User: The target is a putative group IX salivary lipocalin from Rhipicephalinae ticks, or possibly one domain of it: MRSMGFLRRPLLILSILVHCKCQSGDDSETGDTSVKAIYVKKLLNGTDPLIVFLGNEGEINHPICWQSMKTDNIERGFRHNLTYFRKDKQCRKKHGSWQVRNTTYRVSRRKQVPTTGVTALMANGATDEDISRVYDIFYAQPFCFVMGTPQNESAGFTMGSNGLRISPDDSRCLLWGPVNIQRETRIVCEEEFFNLCNNVGIYPYRYRKRVCDTEEEE

The starting design is a 64-residue minibinder: MLEFLIPFDELKKMDKESFEDAMKNFKEGVKKKAKSPEGFTPEEQKEVIDYNRKLQKYYYYNFL

Predicted structure:
Amino acid sequence: MRSMGFLRRPLLILSILVHCKCQSGDDSETGDTSVKAIYVKKLLNGTDPLIVFLGNEGEINHPICWQSMKTDNIERGFRHNLTYFRKDKQCRKKHGSWQVRNTTYRVSRRKQVPTTGVTALMANGATDEDISRVYDIFYAQPFCFVMGTPQNESAGFTMGSNGLRISPDDSRCLLWGPVNIQRETRIVCEEEFFNLCNNVGIYPYRYRKRVCDTEEEE
Amino acid sequence: MLEFLIPFDELKKMDKESFEDAMKNFKEGVKKKAKSPEGFTPEEQKEVIDYNRKLQKYYYYNFL
Repeated sequence: MRSMGFLRRPLLILSILVHCKCQSGDDSETGDTSVKAIYVKKLLNGTDPLIVFLGNEGEINHPICWQSMKTDNIERGFRHNLTYFRKDKQCRKKHGSWQVRNTTYRVSRRKQVPTTGVTALMANGATDEDISRVYDIFYAQPFCFVMGTPQNESAGFTMGSNGLRISPDDSRCLLWGPVNIQRETRIVCEEEFFNLCNNVGIYPYRYRKRVCDTEEEE
Repeated sequence: MLEFLIPFDELKKMDKESFEDAMKNFKEGVKKKAKSPEGFTPEEQKEVIDYNRKLQKYYYYNFL
């Protein structure tokens, strides 16, 4: 037995063949130089709060009222104050607690699918493992984007037209956009969400201002 | 049409609670068939995918 270091994928040839080592920085221009990554960066760099308008989330944890507000730029990334409401396991009522996370977003164009890396920190500095991960960017426009948990290789399918997938209990597929997006524009984004987040066994979420904007208990 | 699929004409008459129960039954039907020896044919896969998209979209806009 030799644990072949699963950590080290044998895609070695790819990195060697480029042989232009300085190219580590220019993988940003690859065939995956998708407009998607550019649009997500622009939205993450914006001053408008970003919220989740529609979501499909797995059984275990499906927070609501996601909001992300930029606080800072960092080298190759954006720092945000991310908030969300974590429901109790009994979720049928408004039981739960608001979470606040100092969050770093890093957008990558290197892979076949561009990604957003999310590192969300709890108040004590530990990583919030529920939401901190690398998300695939499935769709992006200047005014919205859809990102979610990567498809596992066992599915072998893209989301939507090519196969049926039963969502893992920790899956997540989210439509993000500025809180003040125009209604007609948001509808275009929502249609793409339904095309891209078509998984069985997902908890549906739709943003409701009355629910999310109130700190009052009305 | 697969046995666990409720026709949309009937779904559209349901209140929120009944519709949510139907969504649960749909989910369980898909899980059971996916684990069965015969699984899904390609035609059944397409039917279920299209049904789920319509089901979710209707739920989001009419009950959420």

What is the site like?

Advisor: It centers on the target's Glu190 to Arg208, which includes hydrophobic Phe194, Val200 and Pro204, with Leu164 and Ile166 on a nearby loop. The binder meets it mainly through its second and third helices. Every structure and effect described here comes from computational prediction, not measurement. Each variant is compared with the template, the best design so far.

User: The binder's Lys35, in helix 2, and Pro42, in helix 3, make no lasting target contact. Would mutating both to Glu tighten or loosen the grip?

Advisor: Tighten it, in the prediction, and this becomes the template. Neither glutamate settles against the target, so direct contacts don't explain the gain. The added negative charge may act indirectly.

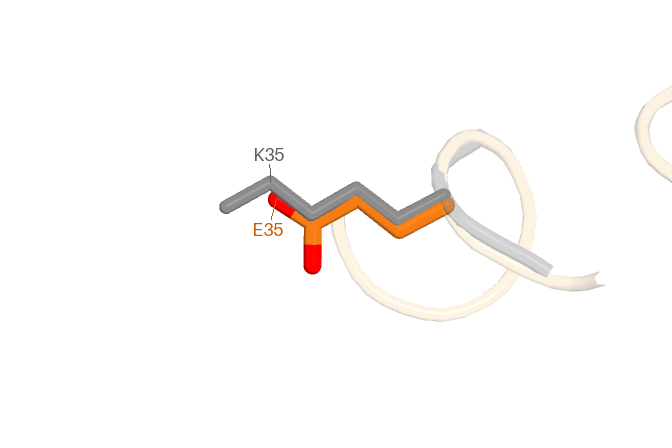
Lys35 to Glu, with the old binder overlaid on the new pose, the old side chain gray and the new orange; target residues, blue in close-ups, are too distant to appear. The close-ups each come from a single predicted structure, whose polar contacts are dashed; only those that persist from model to model count as bonds in the text.

User: Arg53, in helix 3, rests on the target's Phe194 and hydrogen-bonds to Asn195. Does Arg53 to Ala strengthen binding?

Advisor: No, predicted binding gets much weaker. Alanine keeps neither contact, probably because it lacks both arginine's reach and its polar tip.

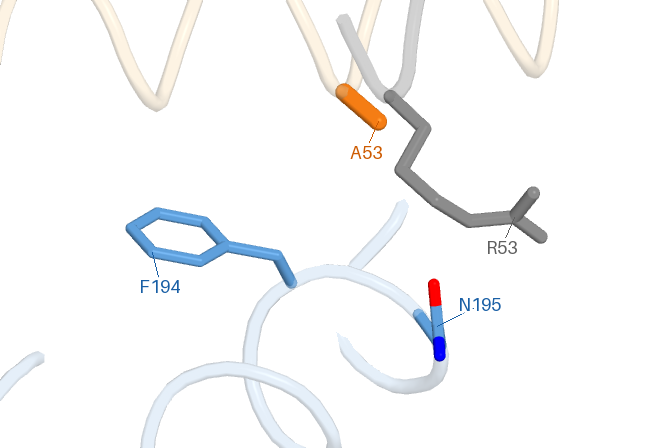
Arg53 to Ala, near the target's Phe194 and Asn195.

User: Consider Lys27 to Thr with Tyr60 to Val. Lys27, in helix 2, lies against the target's Val200 and Gly201. Tyr60, in helix 3, touches Leu54, Phe193, Phe194, Pro204 and Tyr205, and hydrogen-bonds to Gly55 and Arg206. Does the pair raise, lower or preserve binding?

Advisor: It raises predicted binding greatly, and both mutations join the template. Thr27 keeps the lysine's partners, while Val60 touches only Phe194, Pro204 and Arg206. A compact side chain may seat the helix better, though this variant cannot divide the credit.

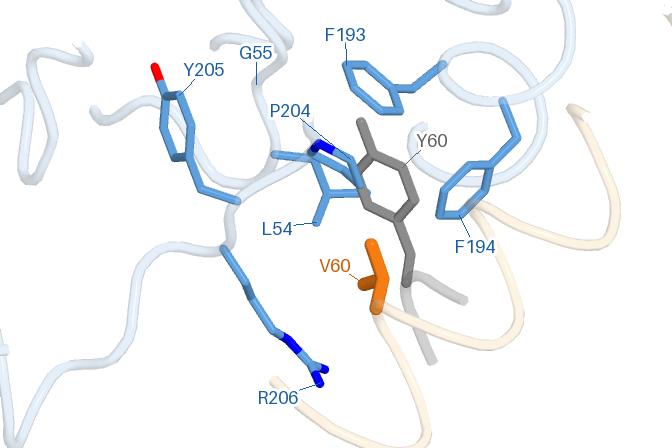
Tyr60 to Val, among target residues including Phe194, Pro204 and Arg206.

User: Phe19, in helix 2, has no stable target contact, and Ile49, in helix 3, meets the target's Asn162 and Leu164. Would Phe19 to Tyr with Ile49 to Leu be a gain or a loss?

Advisor: Neither one, as modelled, so the template stays. Tyr19 remains off the interface. Leu49 keeps Leu164 and trades Asn162 for a backbone hydrogen bond with Asn198, apparently an even exchange.

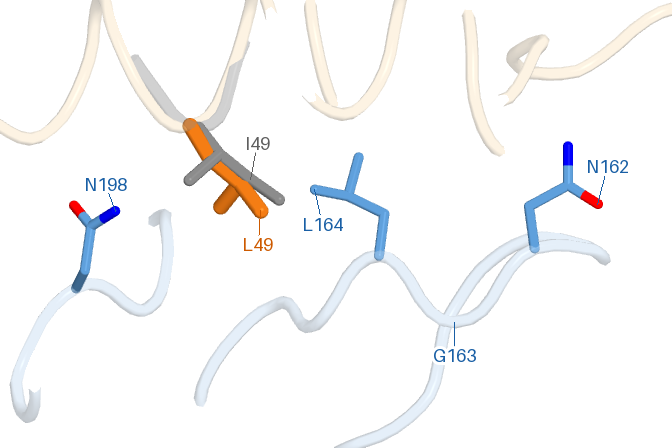
Ile49 to Leu, near the target's Asn162, Leu164 and Asn198.

User: Phe40, in the binder's loop, leans on the target's Leu164, and Val60 on Phe194, Pro204 and Arg206. Would Phe40 to Ile with Val60 to Phe tighten or loosen the grip?

Advisor: Loosen it sharply, by prediction. Ile40 shifts to the target's Met159, and Phe60 recovers much of the original tyrosine's footprint. Those extra contacts don't explain a loss; bulk at 60 may be unwelcome, but either mutation could contribute.

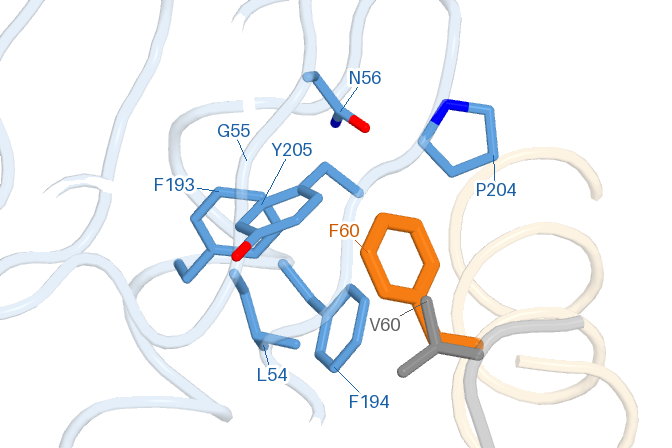
Val60 to Phe, among target residues including Leu54, Phe193, Phe194 and Pro204.

User: Ala34, in helix 2, only grazes the target's Ile166, while Phe40 meets Leu164. Does Ala34 to Val with Phe40 to Ile strengthen binding?

Advisor: No, predicted binding stays roughly where it was. Val34 reaches the target's Phe157, and Ile40 just brushes Met159 and Leu164. Since Ile40 is tolerated here, Phe60 is the likelier cause of the previous loss.

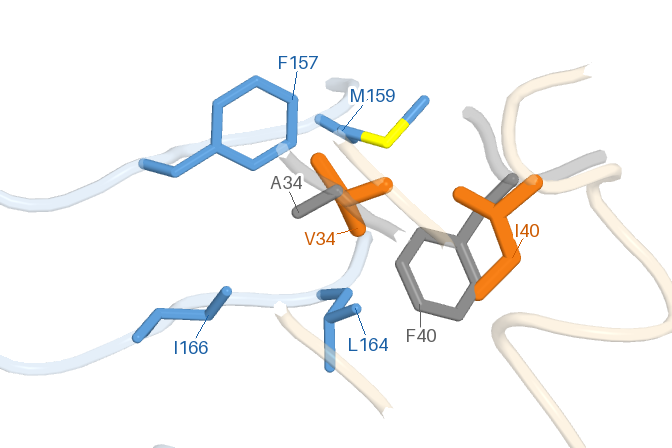
Ala34 to Val and Phe40 to Ile, near the target's Phe157, Met159, Leu164 and Ile166.

User: Consider Arg53 to Met with Tyr59 to Glu, both in helix 3. Arg53 engages the target's Phe194 and Asn195, and Tyr59 sits on Pro204. What happens to binding?

Advisor: The prediction lowers it steeply and yields no reliable placement of the binder, so new contacts can't be read. Losing arginine's polar tip and putting a charge beside Pro204 are both plausible causes.

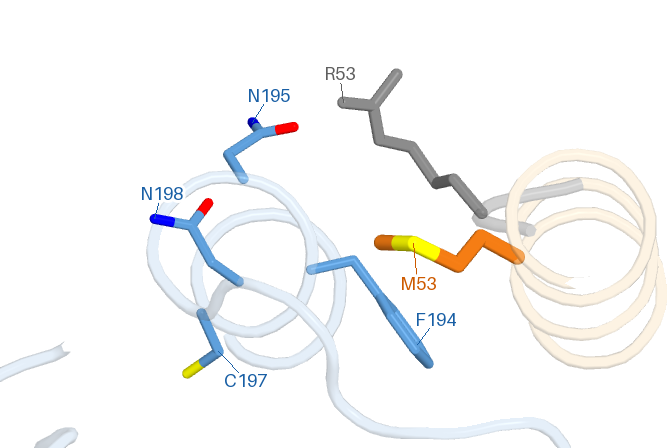
Arg53 to Met, with the target's Phe194, Asn195, Cys197 and Asn198.

User: In helix 3, Lys46 touches the target's Asn162 and Gln56 touches Phe194. Would Lys46 to Gly with Gln56 to Ala be a gain or a loss?

Advisor: A predicted loss. Gly46 has no lasting contact, and Ala56 only skims Phe194 and Pro204. Both give up contact surface, and glycine may also destabilize the helix.

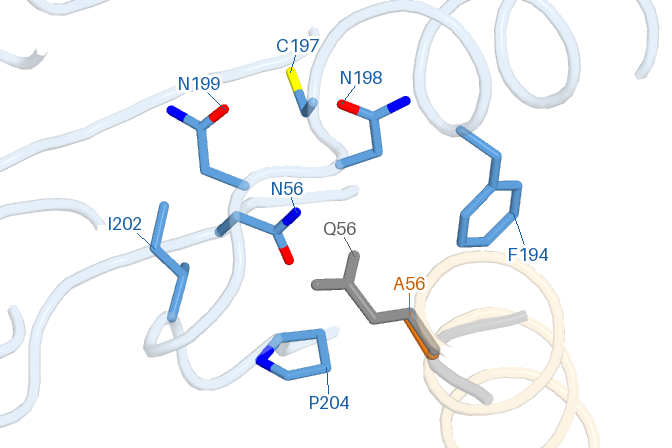
Gln56 to Ala, near target residues including Phe194 and Pro204.

User: Would Val60 to Glu, alone, tighten or loosen the grip? The valine nestles against the target's Phe194, Pro204 and Arg206.

Advisor: Loosen it greatly, in the model, which finds no trustworthy pose. Although Arg206 offers an opposite charge, burying a carboxylate beside Phe194 and Pro204 probably costs too much.

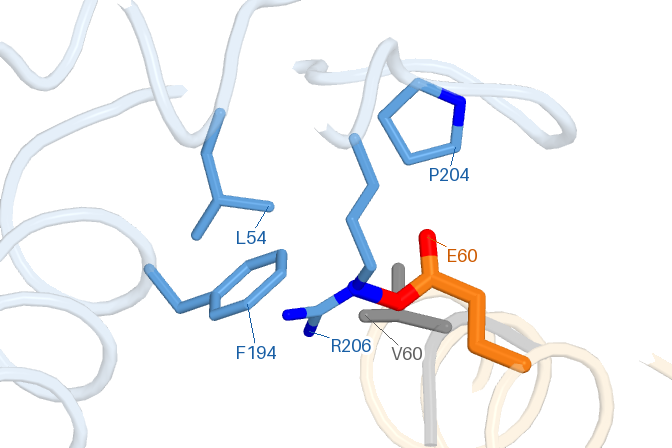
Val60 to Glu, with the target's Leu54, Phe194, Pro204 and Arg206.

User: Does Ile49 to Leu by itself strengthen binding? Ile49 still contacts the target's Asn162 and Leu164.

Advisor: No, computed binding is about unchanged, and Ile49 stays. Leucine again holds Leu164 and gains the backbone hydrogen bond with Asn198. Either branched hydrophobic side chain seems adequate.

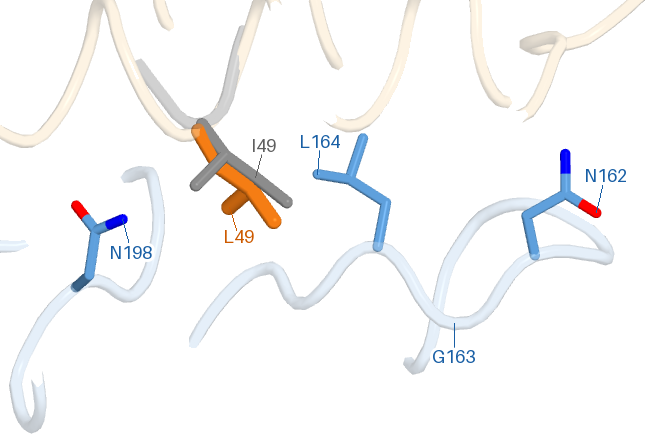
Ile49 to Leu, beside the target's Asn162, Gly163, Leu164 and Asn198.

User: Consider Gln56 to Met with Lys57 to Asn. Both current residues touch the target's Phe194, and Lys57 forms a salt bridge with Glu191. Is binding raised, lowered or preserved?

Advisor: Lowered, according to the prediction. Met56 adds contact with Pro204, and Asn57 keeps Phe194 but loses the salt bridge. That missing charge pair is a plausible cause, though it isn't isolated.

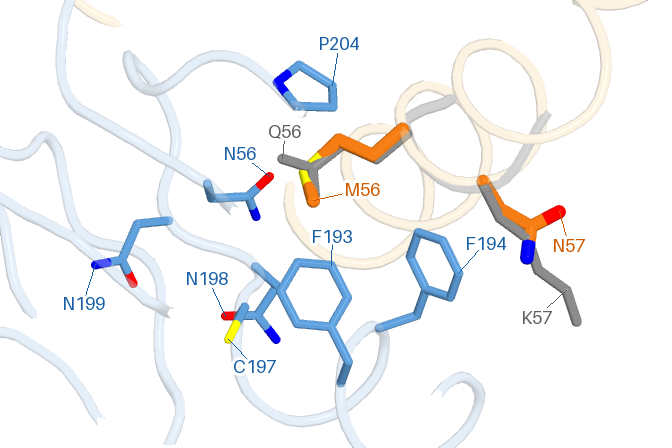
Gln56 to Met and Lys57 to Asn, near target residues including Phe194 and Pro204.

User: Would Gln56 to Arg be a gain or a loss? The glutamine lies against the target's Phe194.

Advisor: A predicted gain, and Arg56 enters the template. It rests on Pro204 and hydrogen-bonds to the target's own Asn56 and to the backbone of Cys197 and Ile202. Its length and several donor groups likely let it bridge these polar partners. Elsewhere, the binder's Glu20 now meets the target's Tyr203.

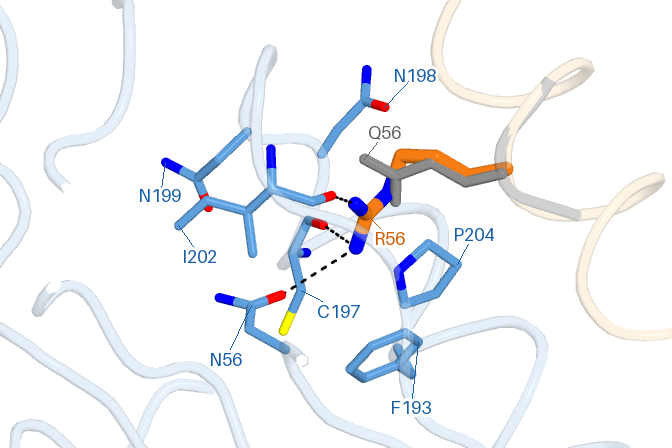
Gln56 to Arg, among target residues including Asn56, Cys197, Ile202 and Pro204.

User: Phe40 now has only a faint contact with the target's Leu164, and Arg56 has its hydrogen-bond network. Would Phe40 to Trp with Arg56 to Met tighten or loosen the grip?

Advisor: It is expected to loosen it. Trp40 covers the target's Gly163 and Leu164, while Met56 simply touches Phe194. The lost hydrogen bonds probably matter, although tryptophan's share is unknown.

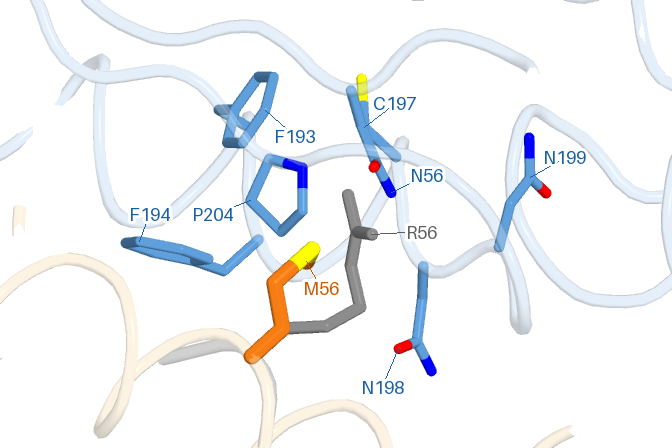
Arg56 to Met, near target residues including Asn56, Phe194 and Cys197.

User: Glu20, in helix 2, contacts the target's Tyr203 and shares a backbone hydrogen bond with it. Val60 meets Phe194, Pro204 and Arg206. Does Glu20 to Leu with Val60 to Asp strengthen binding?

Advisor: No, predicted binding is far weaker, with no dependable pose. This echoes Glu60 and suggests that the patch rejects acidic residues. Leu20 can't be judged separately.

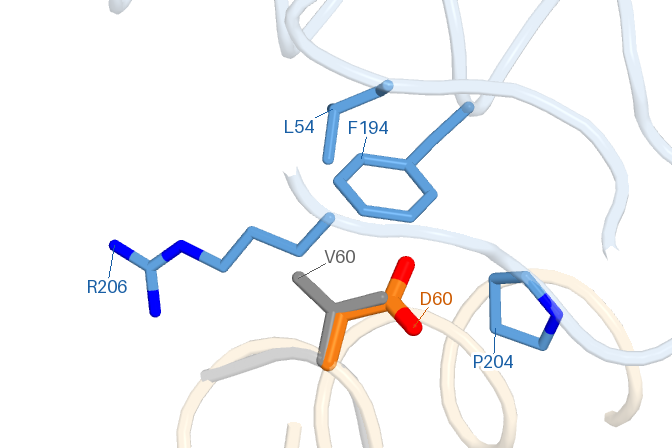
Val60 to Asp, overlaid on the template's pose, with the target's Leu54, Phe194, Pro204 and Arg206.

User: Consider Ala34 to Asn with Arg56 to Leu. Ala34 now has no regular contact, while Arg56 engages the target's Asn56, Cys197, Ile202 and Pro204. Does this raise, lower or preserve binding?

Advisor: It lowers modelled binding. Asn34 reaches the target's Gly163 and Leu164, hydrogen-bonding to the latter's backbone, but Leu56 retains only Pro204. As with methionine, a nonpolar side chain seems unable to replace arginine's network, though again two mutations are involved.

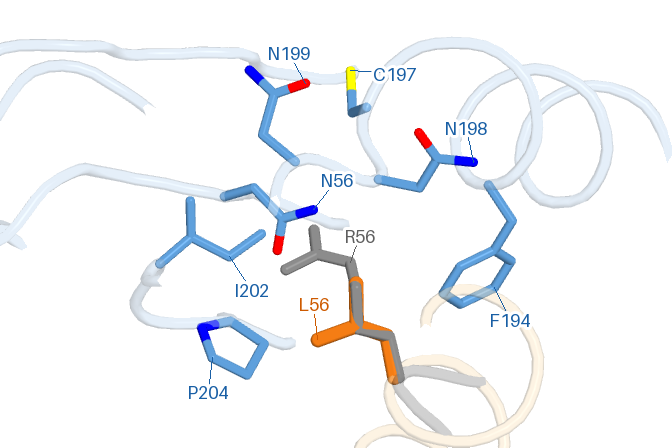
Arg56 to Leu, near target residues including Asn56, Cys197, Ile202 and Pro204.

User: Would Val60 to Tyr be a gain or a loss? It restores the starting residue where valine touches the target's Phe194, Pro204 and Arg206.

Advisor: A large predicted loss. Tyrosine regains its broad footprint, including hydrogen bonds to Gly55 and Arg206, but the binder's Glu20, Thr27 and Val30 lose contacts with the target's Tyr203, Gly201 and Ile166. The ring may nudge helix 2 out of place. This single mutation suggests that Val60 drove much of the earlier gain alongside Thr27.

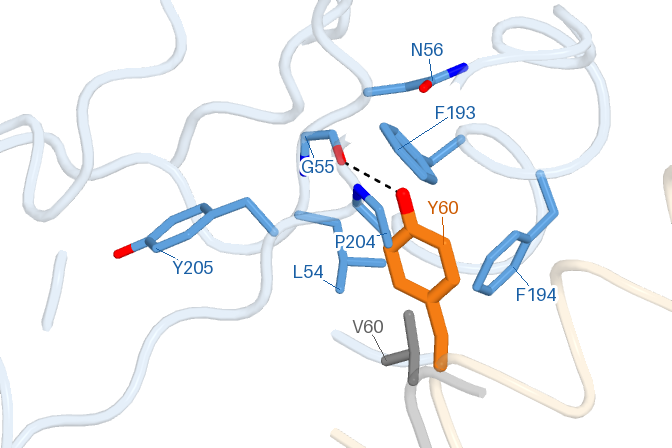
Val60 to Tyr, among target residues including Leu54, Gly55, Phe194 and Pro204.

User: Which design comes out best?

Advisor: The one carrying Lys27 to Thr, Lys35 to Glu, Pro42 to Glu, Gln56 to Arg and Tyr60 to Val. It has a confidently modelled interface and is predicted to bind far better than the start: MLEFLIPFDELKKMDKESFEDAMKNFTEGVKKKAESPEGFTEEEQKEVIDYNRKLRKYYVYNFL

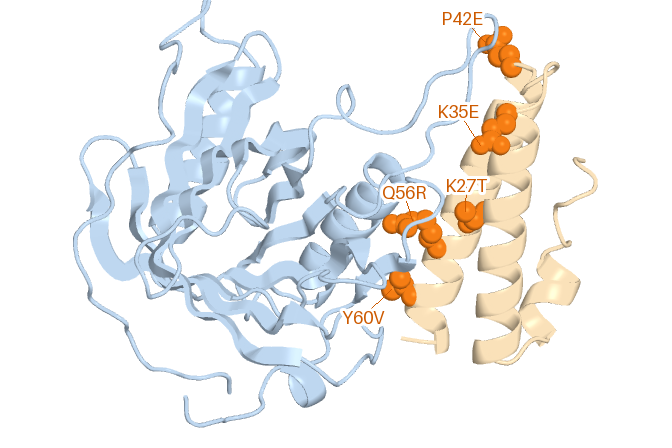
The final complex, with the target pale blue, the binder pale orange and the mutated side chains as orange spheres.

User: What does this target want from a binder?

Advisor: The predictions favor an interface built on helix 3. Binder position 60 suits a compact hydrophobic residue such as valine against the target's Phe194 and Pro204. Position 56 favors arginine, hydrogen-bonding to the target's Asn56, Cys197 and Ile202, and position 53 favors arginine beside Phe194 and Asn195. Lys57, paired with the target's Glu191, and Tyr59, on Pro204, look worth keeping, though they change only in double mutants.

Position 49 accepts isoleucine or leucine against the target's Leu164, and positions 19, 34 and 40 appear to allow some variation. In helix 2, Thr27 and Val30 cover the target's Val200. The predictions disfavor aromatic or acidic residues at 60 and short or nonpolar replacements for either arginine, even when a substitution adds contacts.